# A nanobody along the strand edge of an archaeal ArsR-type protein

Let's begin with the surface our binder covers. The target is an archaeal protein with an ArsR-type helix-turn-helix domain, and near its C-terminus it offers an exposed beta-strand edge, flanked by helices and loops. A nanobody lies along that edge.

Here is the target: MKHKINISQLKKYDINQKIITALADSESRSILFSIIRKGKTATDLSESLKIPLSSVYKKLSDLEDLALILVEKYMISEKGRRFKTYRSRITKAEIIIKKLEPTLRLYGK

And here is the starting nanobody: QVQLVESVGGLVQPGDSLRLSCAASGPTFDKSTIAWFRQVPGKEREFVSHIANPILLVYADSVEGRFTISRDSAKRTVYLQMNTLAPEDTAAYYCAAAENPGALRILPEDFSSWGQGTLVTVSS

Modelled complex:
Amino acid sequence: MKHKINISQLKKYDINQKIITALADSESRSILFSIIRKGKTATDLSESLKIPLSSVYKKLSDLEDLALILVEKYMISEKGRRFKTYRSRITKAEIIIKKLEPTLRLYGK
Amino acid sequence: QVQLVESVGGLVQPGDSLRLSCAASGPTFDKSTIAWFRQVPGKEREFVSHIANPILLVYADSVEGRFTISRDSAKRTVYLQMNTLAPEDTAAYYCAAAENPGALRILPEDFSSWGQGTLVTVSS
Repeated sequence: MKHKINISQLKKYDINQKIITALADSESRSILFSIIRKGKTATDLSESLKIPLSSVYKKLSDLEDLALILVEKYMISEKGRRFKTYRSRITKAEIIIKKLEPTLRLYGK
Repeated sequence: QVQLVESVGGLVQPGDSLRLSCAASGPTFDKSTIAWFRQVPGKEREFVSHIANPILLVYADSVEGRFTISRDSAKRTVYLQMNTLAPEDTAAYYCAAAENPGALRILPEDFSSWGQGTLVTVSS
């Protein structure tokens, strides 16, 4: 009897791998944990974390796609431009590797 | 589509433990995210925990280290183990289901099926 892999189950565990991969990236972690208590703009993050702005936008897009951050509000600059602020949806993550598939525990508000 | 039945809650003392179960029936149990919410009278429902799949578990900060969610697929049941209970844990507890797996779902409007709720009272 052949064992068939359920495609839905593979895609479900794919999200776990994507989150783990994002958390393994030091720049993404720096961004994520710097916006737990207070929202920041991409420019704020680039300046404070010493990360190129283009990289910050890419990381923010990836983190938002994974639902690890959200847009908190719009801000208006001195020149009248609107900017987004971002906040983390999680405050802690635990990755537990005891078996082939790691267990991921997320904590948030 | 999914029908949910919570176990009987209870009256306990501070520091006690209690395990709630949520038995699910219906054709989409295996594809459903099952969550626990709680509600204190006069307040909105508050997210407690959900299990998106057997290896992705999500908790509210307020229950970190005290509550554990688990799923038994053979029994079609999700459990909430509540340890070190305190008076602030007193609430009606609801299990809920959403049929879109893989999303981080923490808002009540993300869930389409709800149990009737069970009261947990922790004496003060």

I number both chains sequentially, without an antibody numbering scheme. Every structure here is computed, and every judgment about binding is drawn from those models, with no measurement behind it.

At the outset, the binder's CDR2 and the residues just after it form backbone hydrogen bonds with target Leu104, Leu106 and Gly108. Binder Glu64 makes a salt bridge with target Lys92, and CDR3 reaches target Ala67. Each variant is built on the best design so far, which I call the parent, and is compared with it. Edits always name binder residues.

## The strand edge and the loops around it

We start with Asp30Glu/Tyr59Trp. Asp30, in CDR1, has no lasting contact with the target. Tyr59, in CDR2, rests against target Tyr107 and pairs its backbone with target Leu106 and Gly108. Binding under these edits is predicted to be preserved. Glu30 stays out of contact, while Trp59 keeps the tyrosine's interactions and also reaches target Arg105. The extra contact brings no evident gain, and the parent stands.

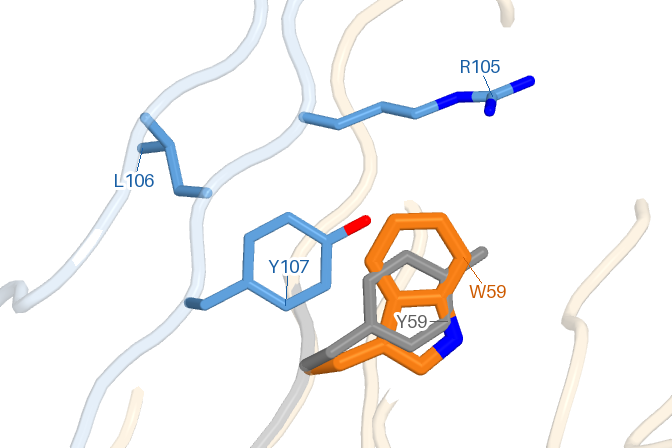
Tyr59Trp beside target Arg105, Leu106 and Tyr107, with the old side chain in gray, the new one in orange and target residues in blue. Each close-up shows one of several predicted models, with close polar atoms joined by dashes; the text follows the consensus of the predictions, so the two can differ.

Next is Gly102Ala, at a CDR3 glycine that only grazes target Ile15. With it installed, the binder is expected to prove superior, so this becomes the parent. The alanine makes no steady contact of its own. Alanine allows fewer backbone conformations than glycine, so it may help hold the loop in a useful shape.

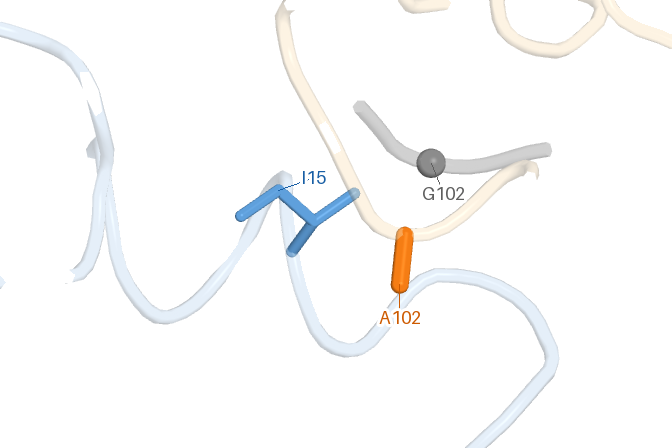
Gly102Ala near target Ile15.

Phe111Tyr adds a hydroxyl to a CDR3 residue that sits clear of the target. This variant is one to drop, with weaker predicted binding. The tyrosine stays clear too, but binder Leu104 loses the hydrogen bond its backbone makes to target Arg89 in the parent. Perhaps the hydroxyl disturbs how the loop packs.

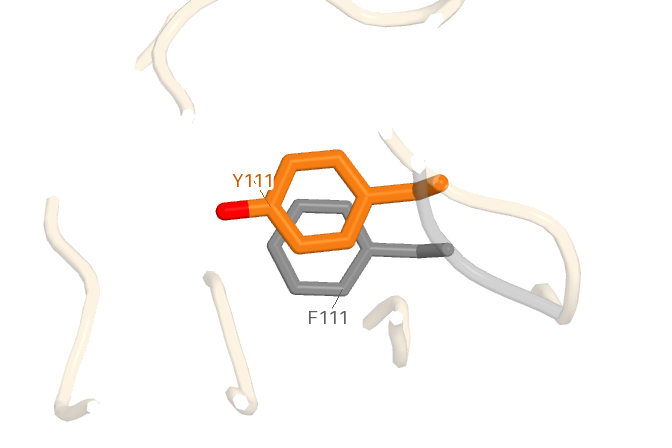
Phe111Tyr, with no target residue close enough to draw.

Now take Leu56Tyr/Leu104Met. Leu56, in CDR2, nestles against target Leu104 and Leu106. The binder's own Leu104, in CDR3, touches target Ala67, Leu68 and Leu106, besides bonding to Arg89. Predicted binding under this pair is impaired, and the model cannot place the binder reliably. Compact leucines may fit this hydrophobic patch better than a bulky ring or a flexible methionine, but we cannot say which edit is responsible.

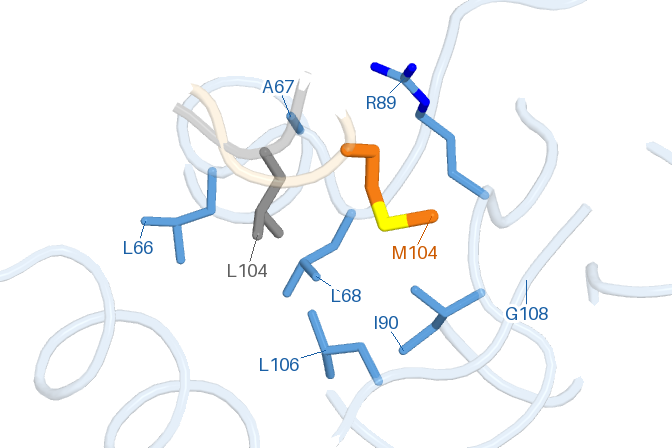
Leu104Met among target residues including Ala67, Leu68, Arg89 and Leu106.

## CDR2 along the target strand

Leu57Asn changes a residue whose backbone pairs with target Leu104 and Leu106 and whose side chain lies against target Arg105. With it installed, the binder is predicted to be far inferior, and no dependable pose emerges. Asparagine is a poor strand former and offers little nonpolar surface to the arginine's long stem, and either shortcoming could matter.

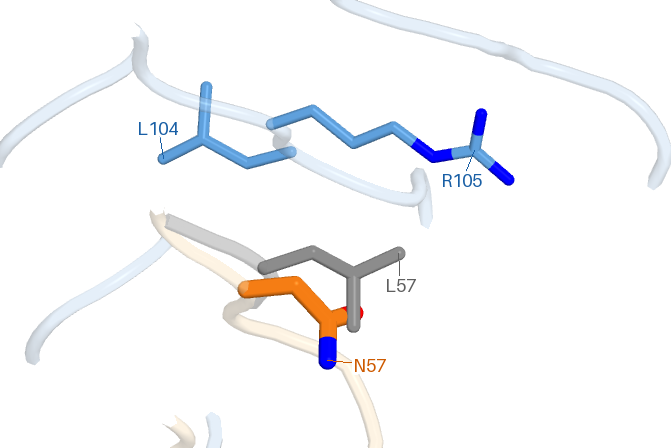
Leu57Asn beside target Leu104 and Arg105.

Leu57Arg replaces that same leucine, next to target Arg105, with a long, positive side chain. We drop this variant, since it is modelled to bind worse. Its placement is again uncertain, though the penalty is smaller than for asparagine. Arginine may retain some packing through its stem while bringing like charges together.

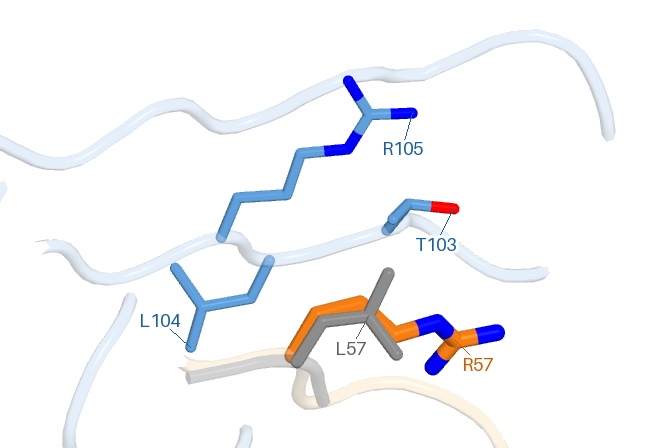
Leu57Arg beside target Thr103, Leu104 and Arg105.

Earlier in CDR2 we have Asn53Ala. In the parent, Asn53 touches target Tyr13 and hydrogen-bonds to target Asn16. Computed binding under this edit is severely impaired, with no well-defined complex. A methyl group cannot replace the amide's hydrogen bonding, which may anchor this end of the loop or support its shape.

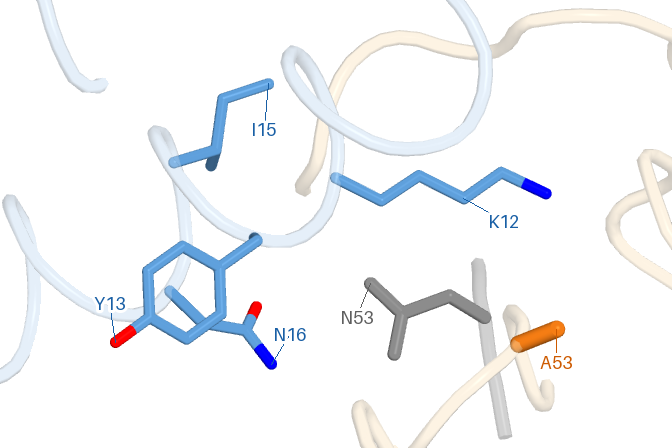
Asn53Ala near target Lys12, Tyr13, Ile15 and Asn16.

Tyr59Trp returns, this time alone, replacing the ring that rests on target Tyr107. With it installed, the binder is expected to be inferior. Trp59 keeps the backbone pairing and touches target Arg105 and Tyr107. However, binder Leu57 loses its contact with that arginine, and binder Leu104 loses its bond to target Arg89. The larger ring may crowd its neighbor. The earlier, neutral result included Asp30Glu and lacked Gly102Ala, so the cost seems to depend on context.

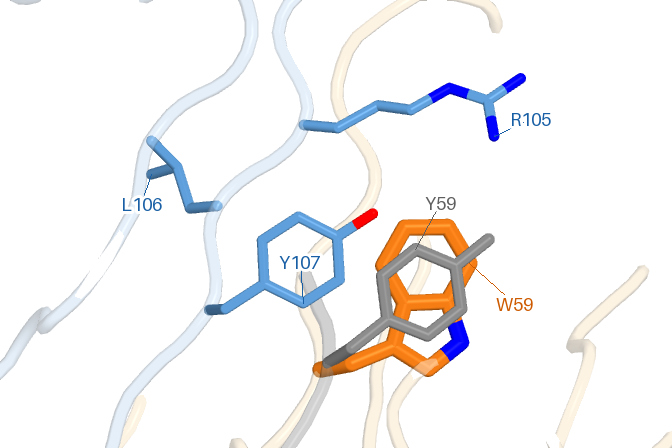
Tyr59Trp alongside target Arg105, Leu106 and Tyr107.

Tyr59Arg puts a flexible, charged side chain in place of the same ring beside target Tyr107. This variant is dropped, with far weaker predicted binding and no trustworthy pose. Both aromatic residues hold the strand pairing here, which suggests that a ring helps seat this segment.

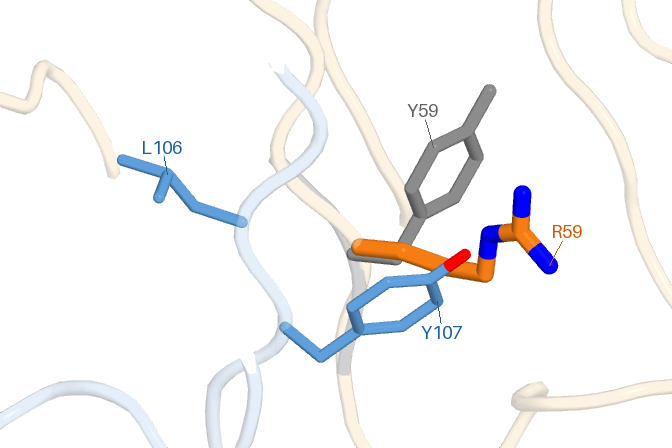
Tyr59Arg beside target Leu106 and Tyr107.

Consider Ile55Asn. The isoleucine contacts target Tyr13, Glu101 and Thr103, while its backbone bonds to target Asn16 and Leu104. Binding under this edit is predicted to improve, and we have a new parent. Asn55 keeps the backbone bonds but gives up the packing, and binder Asn53 leaves target Tyr13. So fewer contacts can accompany a better prediction. A small, neutral amide may suit these polar surroundings, or ease the turn after binder Pro54.

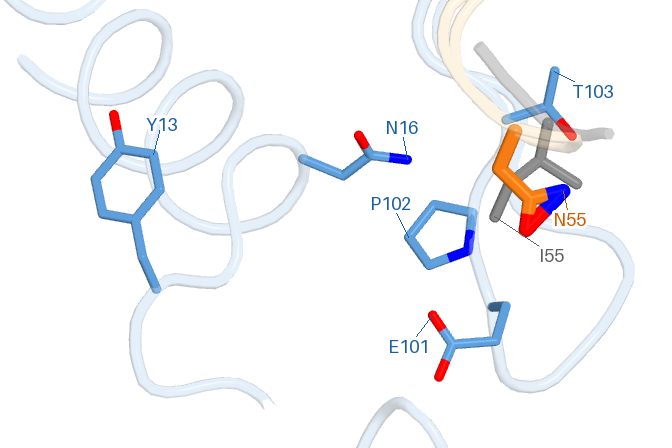
Ile55Asn among target Tyr13, Asn16, Glu101, Pro102 and Thr103.

Then comes Thr28Asn/Leu57Phe. Thr28, in CDR1, has no persistent target contact, and Leu57 still lies against target Arg105 on the paired strand. With both edits installed, the binder is expected to prove superior, and both are carried forward. Asn28 remains out of contact. Phe57 keeps the backbone pairing and spans target Thr103 and Arg105, although binder Val58 lets go of target Leu106. An aromatic face suits an arginine neighbor, making the ring a plausible contributor, but neither edit is tested alone.

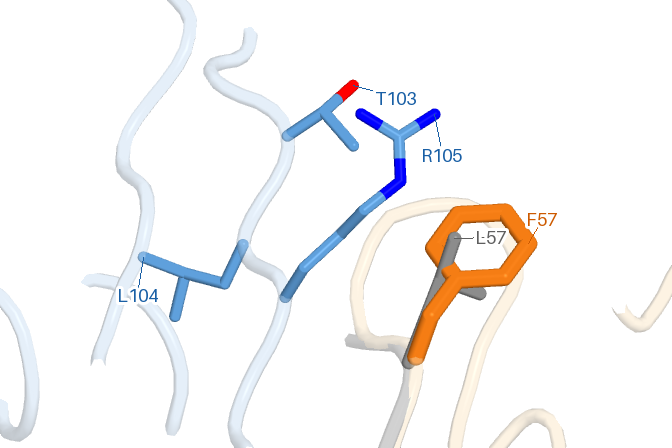
Leu57Phe against target Thr103, Leu104 and Arg105.

## CDR3 and the neighboring CDR2 contacts

Phe57Glu/Arg105Leu replaces the ring over target Thr103 and Arg105, and also the binder's own Arg105, a CDR3 residue with no steady target contact. This variant goes, as it is predicted to bind far worse. Glu57 keeps the backbone pairing and even forms a salt bridge with target Arg105, but loses Thr103. Binder Leu105 makes no lasting contact. Nearby, binder Pro54, Asn55 and Val58 gain contacts, while Asn53 loses its bond to target Asn16. An exposed salt bridge may be poor compensation for the ring, though this pair alone cannot establish that.

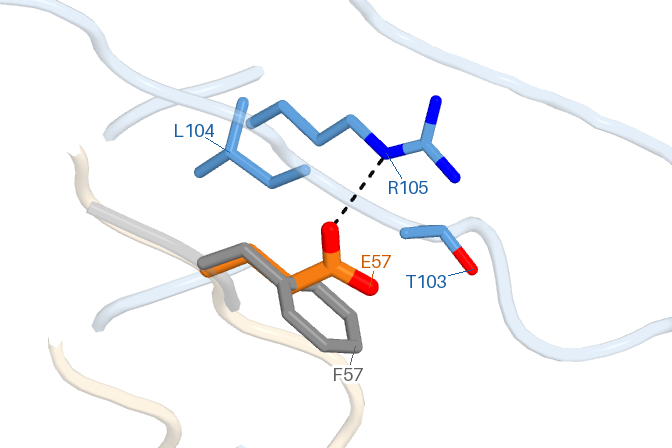
Phe57Glu beside target Thr103, Leu104 and Arg105.

Leu104Arg/Ile106Ser changes two CDR3 residues. Leu104 sits against target Ala67, Leu68 and Leu106, with its backbone bonded to target Arg89, while Ile106 only brushes target Arg89 and Lys109. Modelled binding under these edits is greatly impaired, and the binder has no convincing placement. Putting a charge into a hydrophobic patch beside an arginine is probably costly, but the serine may share the blame.

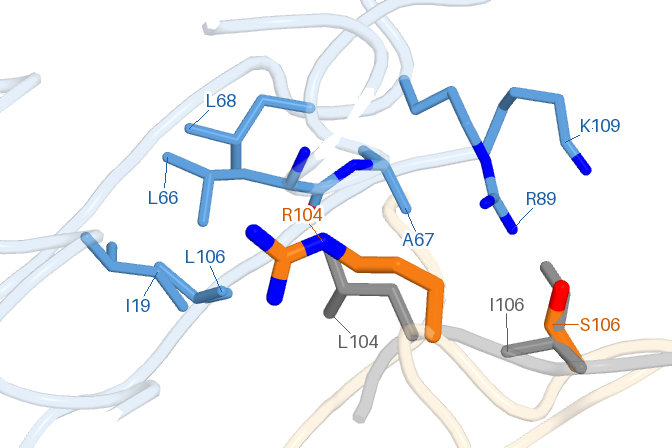
Leu104Arg/Ile106Ser laid onto the parent's pose, near target Ala67, Leu68, Arg89, Leu106 and Lys109.

Back in CDR2, Asn55Glu changes a residue that holds target Asn16 and Leu104 through its backbone. With this edit installed, the binder is predicted to be much inferior. Glu55 retains those bonds and touches target Thr103. Binder Pro54 now meets target Asn16 and Glu101, and binder Asn53 loses its bond to Asn16. A negative charge near target Glu101 may push the loop out of position, so polarity alone does not seem to explain asparagine's advantage.

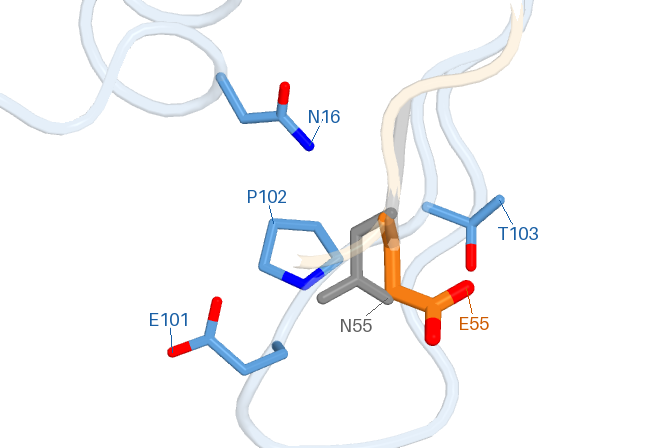
Asn55Glu near target Asn16, Glu101, Pro102 and Thr103.

Ile106Gln acts on the CDR3 isoleucine that skims target Arg89 and Lys109. The variant is set aside, with weaker binding expected. Glutamine brushes the same residues and target Gly108 as well, so the contacts do not explain the loss. The branched, nonpolar side chain may help support the loop.

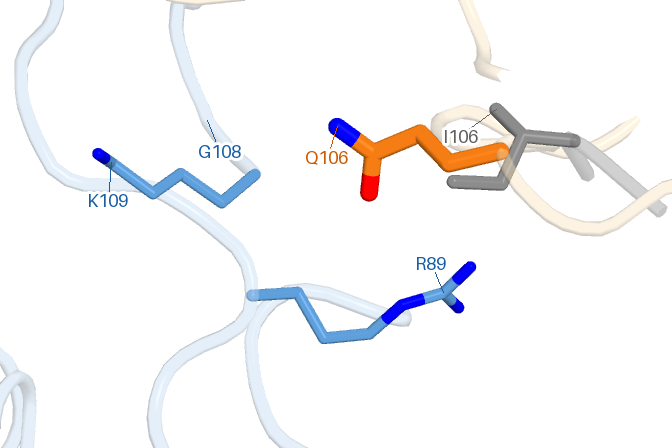
Ile106Gln near target Arg89, Gly108 and Lys109.

Arg105Leu/Phe111Tyr combines edits at two CDR3 positions with no stable target contact. Binding under this pair is computed to be impaired. Neither new residue engages the target, although binder Val58 regains target Leu106 and binder Leu104 adds packing with target Arg89 and Ile90. Those gains do not account for a decline, but the result echoes that of Phe111Tyr alone.

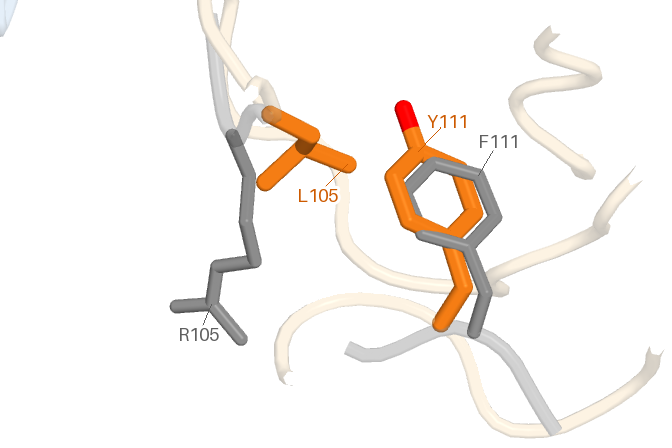
Arg105Leu/Phe111Tyr, with no target residue near enough to show.

Now take Arg105Leu by itself, at that same unengaged CDR3 position. With it installed, the binder is expected to be about equivalent, and the parent stays. The leucine makes no steady contact either. This points to Phe57Glu and Phe111Tyr as the likely sources of the losses in the pairs that included it.

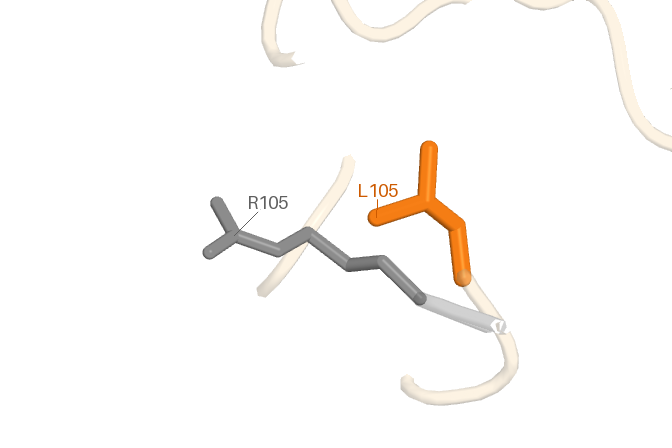
Arg105Leu, with no target residue within drawing range.

## The whole interface

The best design carries Thr28Asn/Ile55Asn/Leu57Phe/Gly102Ala. It is predicted to bind far better than the starting nanobody, although confidence in its modelled interface is only moderate.

Here is its sequence: QVQLVESVGGLVQPGDSLRLSCAASGPNFDKSTIAWFRQVPGKEREFVSHIANPNLFVYADSVEGRFTISRDSAKRTVYLQMNTLAPEDTAAYYCAAAENPAALRILPEDFSSWGQGTLVTVSS

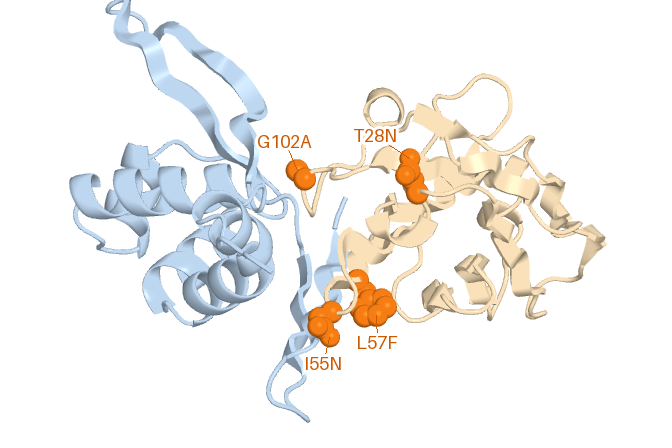
The final complex, with the target in pale blue, the binder in pale orange and side chains that differ from the start as orange spheres.

So what does this target want? The predictions favor a binder that pairs with its exposed strand, through the backbones of binder positions 55, 57, 59 and 61. Along that strand, they favor a small, neutral amide at 55, a nonpolar side chain at 57 and tyrosine at 59, against target Tyr107. The best design has phenylalanine at 57, covering target Thr103 and Arg105, though it arrives together with Thr28Asn.

Around the strand, the models favor keeping binder Asn53 for its bond to target Asn16, and leucines at 56 and 104 for the hydrophobic patch around target Leu106, with the caveat that those leucines are only changed in paired edits. Binder Glu64 keeps its salt bridge to target Lys92, but is never varied. In CDR3, the predictions prefer alanine at 102, isoleucine at 106 and phenylalanine at 111, despite little or no target contact, while 105 accepts arginine or leucine.

The changes to avoid, on these predictions, are glutamate at 55, polar or charged residues at 57, arginine or tryptophan at 59, and probably a charge at 104. An added contact, even a salt bridge, is no guarantee of better predicted binding on this surface.